Mutating a minibinder against a bacterial heme oxygenase

The target was a bacterial biliverdin-producing heme oxygenase.

Target sequence: MILQRLRDATRPDHERLEDHIDLLGRPWSMPFYRSLLSKFYGLYASIEPPTFSHAEWEKMGIDTASRLKLPSLVRDLHFLGLSDADIAALPLFNEAPKADTFASALGCAYVMEGSTLGGQIISRHLKQELGLELGPDNGLSFFASYGSEVGPKWREFTGVLDFYQGSEAEQTELIESAVKAFQAFDRWLADIL

Starting binder sequence: SFKEELQELIKDFKENDGEENRKEYRKRFKELLKKYDIDFDDYDDEFIDAMMILFFELGGYLF

Folding the sequences together gives this model.
Amino acid sequence: MILQRLRDATRPDHERLEDHIDLLGRPWSMPFYRSLLSKFYGLYASIEPPTFSHAEWEKMGIDTASRLKLPSLVRDLHFLGLSDADIAALPLFNEAPKADTFASALGCAYVMEGSTLGGQIISRHLKQELGLELGPDNGLSFFASYGSEVGPKWREFTGVLDFYQGSEAEQTELIESAVKAFQAFDRWLADIL
Amino acid sequence: SFKEELQELIKDFKENDGEENRKEYRKRFKELLKKYDIDFDDYDDEFIDAMMILFFELGGYLF
Repeated sequence: MILQRLRDATRPDHERLEDHIDLLGRPWSMPFYRSLLSKFYGLYASIEPPTFSHAEWEKMGIDTASRLKLPSLVRDLHFLGLSDADIAALPLFNEAPKADTFASALGCAYVMEGSTLGGQIISRHLKQELGLELGPDNGLSFFASYGSEVGPKWREFTGVLDFYQGSEAEQTELIESAVKAFQAFDRWLADIL
Repeated sequence: SFKEELQELIKDFKENDGEENRKEYRKRFKELLKKYDIDFDDYDDEFIDAMMILFFELGGYLF
């Protein structure tokens, strides 16, 4: 099954990213949190739109609008004191994976959707570390993600992967895109870690 | 730390055919959350199921 191939192929890069980012183990400050979300904005602004622009998502039963995380990043950055002009000036990740085919978009989505599950623990950790509150417009929207819907949304996404009928070449492209996306997250975040 | 104990729980889950003992691992995960005062008091079984997905399908990586 392609999901098992994805997990196996991405494991080394996933482990490296987790060890490097170390969100539960590192000290937190509001300036660091603002920097982290600013970097996530530059990454998601580059990778998320092309990822979810493919007509195949709707054909496979995915409501792409409900999956966009960039609006949550904007809300959090506003809460943290950035104006629209400040956000518009943030560096974008020019070397982000292109997600210009549906196969590559599935690989990029694997990384972004998978992170939503751990976000449920991370958002509560940050509530404690930074004195923030859970809820809309309280600075934790990105990590809180889908809230109680993270499980159902993940199962819906893996359903797409389970029924994906791509050629062997397309499945390889999907897997390589996920690997590259983990590496891209790690590279892009490195200067603030 | 929570991270170290979570990683140990995940390792034990994988080594002991965790699917066959899923109910026990769900209980141990809830106990770990309480030990570190992580506020999940308002969560239902859907949240716990989502976290068990994190164990089984994503290898316990939080990001």

All structures and outcomes below came from computational prediction, and none was measured in an experiment.

The first mutant, L58Y in the binder's third helix, left predicted binding essentially unchanged. Leu58 had rested against target Trp154, whereas the tyrosine lay against target Arg7. The larger ring apparently just traded one partner for another, and the starting design remained the parent, the best design so far.

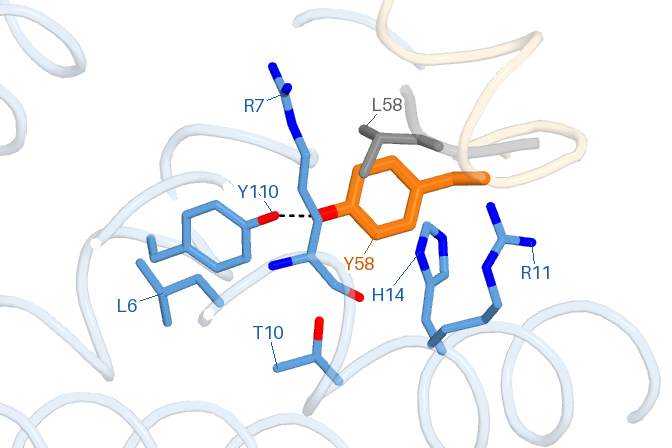
L58Y near target Arg7, His14 and Tyr110, with the old side chain in gray, the new one in orange and target residues in blue. Dashes in these pictures mark polar contacts in a single prediction; some don't hold up in repeat predictions, and the text doesn't count them.

F63I, at the binder's C-terminus, was computed to be neutral and was not kept. Phe63 had nestled among target Leu17, Ile21, Leu23, Phe40, Ser115 and Phe185. In a shifted pose, isoleucine retained Leu17, Ile21 and Leu23, reached target Ile122 and formed backbone hydrogen bonds to target His14 and Glu18, perhaps offsetting the lost aromatic packing.

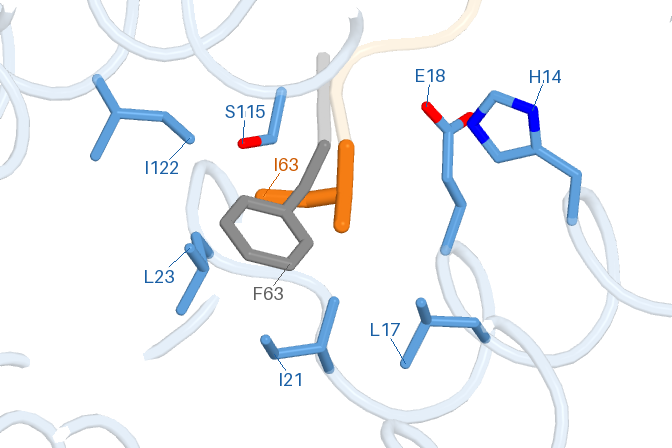
F63I among target Leu17, Glu18, Ile21, Leu23 and Ile122.

The loop mutation F40R was predicted to impair binding and was discarded. The binder's Phe40 had leaned on target Ile121 and Arg124. The mutant could not be placed reliably, so its contacts were unknown, but a positive charge would plausibly be unwelcome beside a hydrophobic side chain and another arginine.

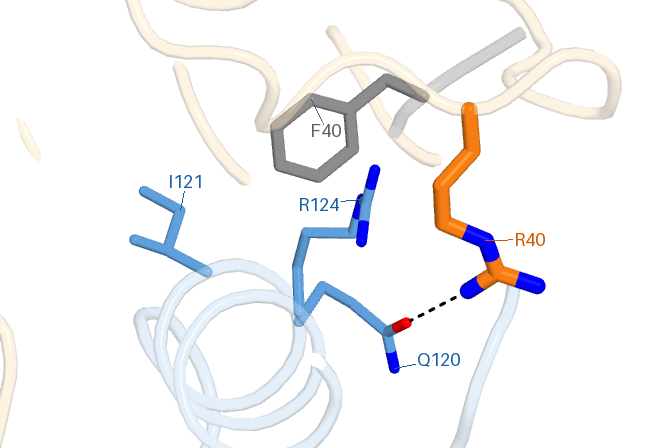
F40R with target Gln120, Ile121 and Arg124.

Combining D39Y, F40Y and Y43R made no appreciable difference to predicted binding, and the parent stayed. All three original loop residues had engaged target Arg124, through hydrogen bonds or packing, and none of their replacements held a stable contact. New contacts from binder Phe47 to Arg124 and from the binder's Phe63 to target His14 may have compensated.

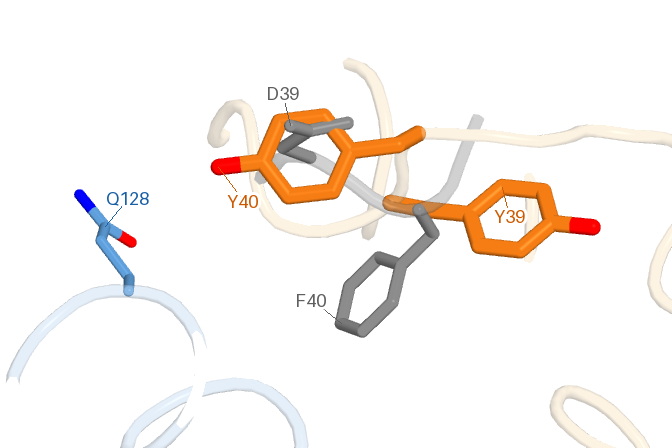
F40Y and D39Y with target Gln128.

The mutant carrying I38L, L54A and L58Y was a better predicted binder and became the parent. Binder residue 38 moved from target Arg124 to Ile121, while Ala54 kept the leucine's contact with target Leu117 and added Trp154. Where Leu58 had met only Trp154, Tyr58 also lay against target His14, Tyr110, Gly114, Leu117 and Phe182, a largely aromatic setting suited to its ring. Since L58Y alone had been neutral, shrinking residue 54, one helical turn away, may have made room for it, although a contribution from I38L could not be excluded.

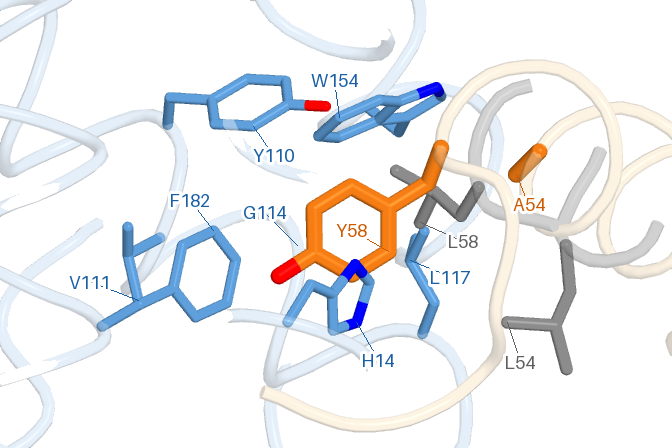
L58Y and L54A among target His14, Tyr110, Leu117, Trp154 and Phe182.

With L38M, predicted binding was about the same, so leucine stayed. Methionine preserved the loop's contact with target Ile121 and extended to Arg124 and His125. Touching more of the target brought no evident benefit here.

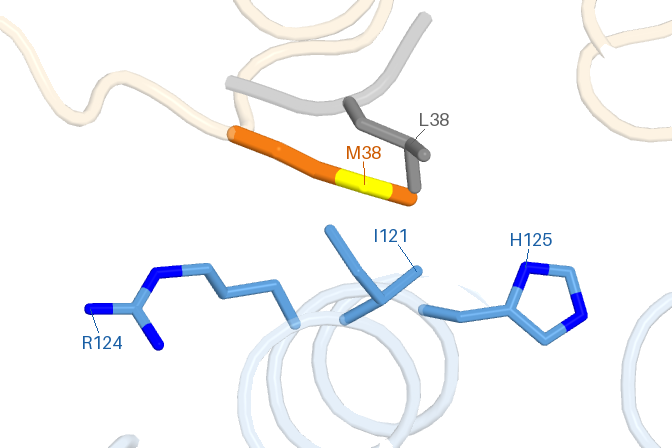
L38M beside target Ile121, Arg124 and His125.

Y58P was computed to be unfavorable and was dropped. Proline gave up the tyrosine's whole pocket and touched only target Arg11, while the pose shifted and binder Ala54 parted from target Trp154. The missing aromatic ring probably mattered, and proline, which lacks a backbone amide hydrogen, may also have distorted the helix.

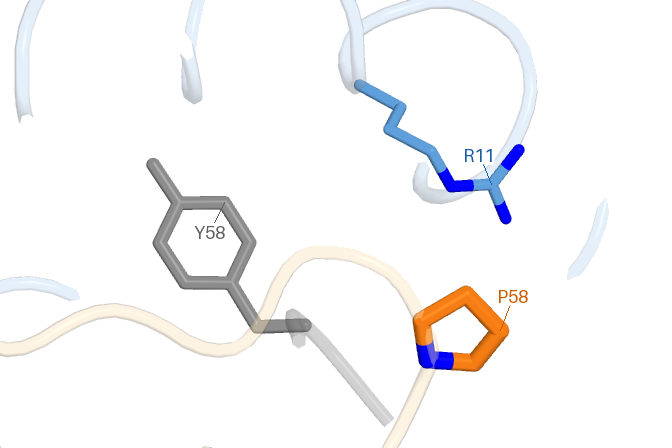
Y58P with target Arg11.

Predicted binding was weaker with F40V, which was also rejected. In this parent the binder's Phe40 spanned target Gln120, Ile121 and Arg124, but valine found no lasting partner. A short, branched side chain probably could not cover that surface. Tyrosine had lost contact here without a net penalty, however, so the cost may have depended on the surrounding residues.

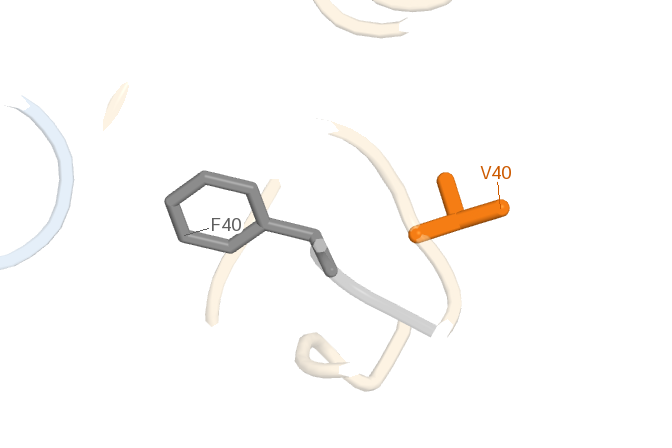
F40V, with no target residue close enough to be drawn.

F63I, now made in the parent containing Leu38, Ala54 and Tyr58, gave a large predicted gain and was carried forward. Isoleucine kept target Ile21 and Phe40, exchanged Ser115 and Phe185 for Leu17, and added a backbone hydrogen bond to target Glu18. Nearby, binder Tyr61 gained target His14 and Glu15, and binder Leu62 gained target Leu24. The smaller hydrophobic residue may have let the whole tail settle more closely. The same mutation had been neutral in the starting design, showing why a mutation can deserve retesting once the parent changes.

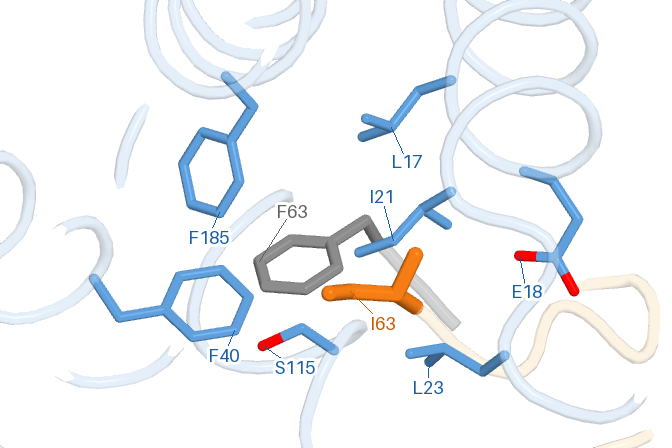
F63I among target Leu17, Glu18, Ile21, Phe40 and Phe185.

F47Q, in the third helix, was predicted to improve binding and joined the parent. Phe47 had lain against target Gln120, Gly147 and Ser148. Glutamine stayed against Ser148 and hydrogen-bonded to it, while binder Tyr43 gave up its hydrogen bond to target Arg124 and bonded to the backbone of Gly147 and Ser148. This target loop, with its serine hydroxyl and accessible backbone, seemed better matched by a polar amide than by a nonpolar ring.

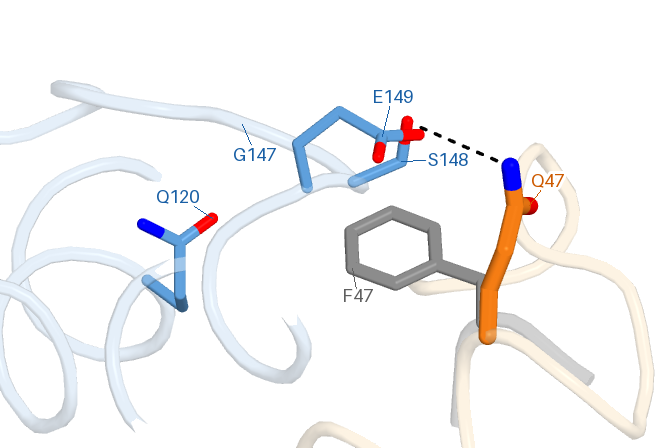
F47Q near target Gln120, Gly147 and Ser148.

Together, L33I, F55Y and Y61F were computed to have little effect and were not adopted. Residue 33, in the binder's second helix, lost its contact with target Ile121. Tyr55 still covered target Leu117, Gly118 and Ile121, and Phe61 still met target His14, Glu15 and Glu18, suggesting that the ring mattered more than a hydroxyl at both positions.

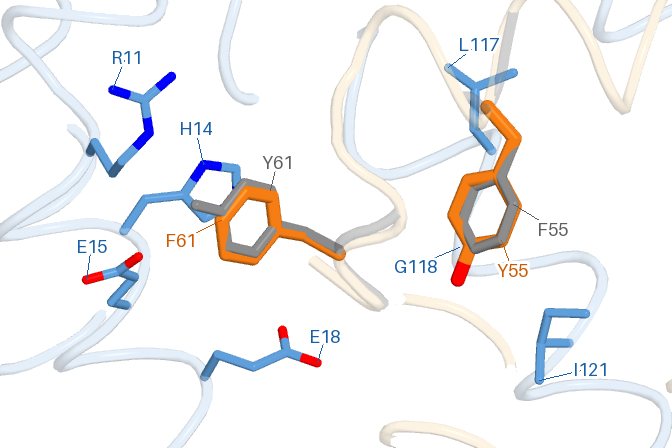
Y61F and F55Y with target His14, Glu15, Glu18, Leu117 and Ile121.

A50N, A54I and I63Q produced a poorer predicted binder, so the parent was retained. Ala50 had only grazed the target, whereas Asn50 hydrogen-bonded to its Arg155. Ile54 added target Gly151 and Arg155, and Gln63 kept the isoleucine's partners, but binder Leu33, Phe55 and Glu57 each lost some packing. Crowding at 54 or a polar amide in the hydrophobic pocket at 63 could have been responsible, and this mutant did not separate the possibilities.

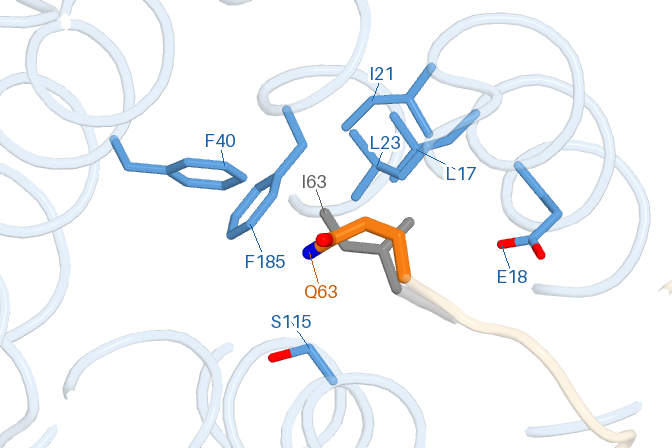
I63Q among target Leu17, Glu18, Ile21 and Phe40.

The combination of K3P, M51I and Y61G brought a predicted loss and was set aside. Pro3 touched target Leu24 in place of the lysine's salt bridge to target Asp19, while Ile51 kept the methionine's contacts with target Gln120 and Val150. Gly61 scarcely reached the helix where the tyrosine had covered target His14, Glu15 and Glu18. Losing either the charge pair or the ring was a plausible cause.

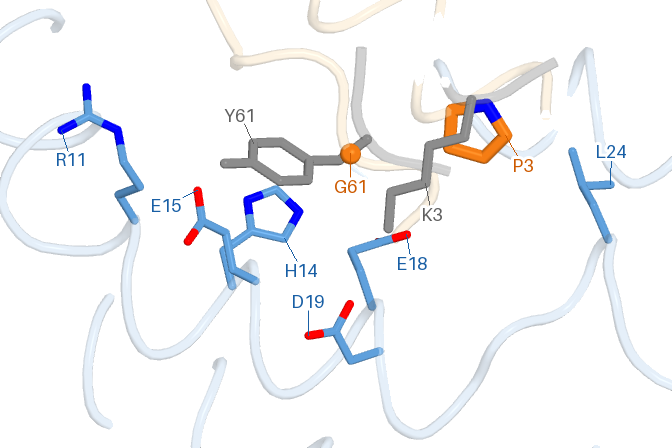
Y61G and K3P near target His14, Glu15, Glu18, Asp19 and Leu24.

On its own, A54N weakened predicted binding, and alanine stayed. Asparagine maintained contact with target Leu117 and Trp154 and even added hydrogen bonds to target Arg155 and the Gly151 backbone. Meanwhile, binder Tyr58 lost its hydrogen bond to target His14. Extra bulk at 54 may have disturbed the neighboring tyrosine, and the new bonds may not have repaid the cost of stripping water from the amide.

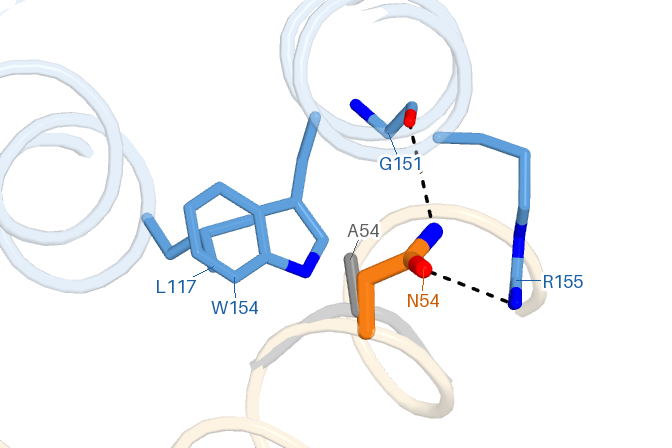
A54N beside target Leu117, Gly151, Trp154 and Arg155.

Predicted binding was much weaker with F40I, A54V and L62V, and the parent was kept. Ile40 lost the phenylalanine's hold on target Gln120, Ile121 and Arg124, and Val54 retained target Leu117 but not Trp154. Val62 stayed with target Glu18 and Ile122 but no longer reached Leu24 or Ile121. The hydrogen bonds from binder Tyr43 and Gln47 to the target's Gly147 and Ser148 loop also disappeared. The damage was widespread and could not be assigned to one mutation.

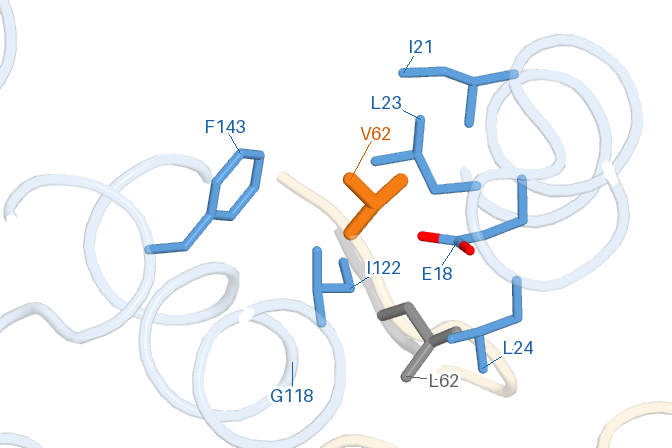
L62V near target Glu18, Leu24 and Ile122.

The best design overall carried I38L, F47Q, L54A, L58Y and F63I, and was a far better predicted binder than the starting design.

Final binder sequence: SFKEELQELIKDFKENDGEENRKEYRKRFKELLKKYDLDFDDYDDEQIDAMMIAFFEYGGYLI

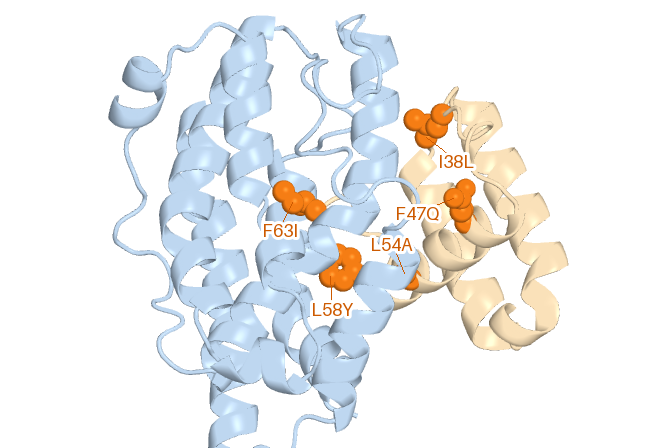
The final complex, with the target in pale blue, the binder in pale orange and the side chains that differ from the start as orange spheres.

Against this target, the predictions favored a binder with tyrosine at 58, seated among target His14, Tyr110, Leu117 and Trp154, paired with a small alanine at 54. With those residues and Leu38 in place, they preferred isoleucine to phenylalanine at 63, in the hydrophobic pocket of target Leu17, Ile21 and Phe40. They also favored phenylalanine at binder position 40, across target Gln120, Ile121 and Arg124, and a hydrogen-bonding glutamine at 47, alongside binder Tyr43, facing target Ser148. Aromatic rings at binder positions 55 and 61, leucine at 62 and lysine at 3 supported the modelled interface, although none was tested alone.

The predictions disfavored proline at 58, arginine or valine at 40 and asparagine at 54. Less certainly, because they came only in combinations, they also argued against branched residues at 54, glycine at 61 and glutamine at 63. Added contacts were no guarantee of stronger predicted binding, especially when established ones were lost elsewhere.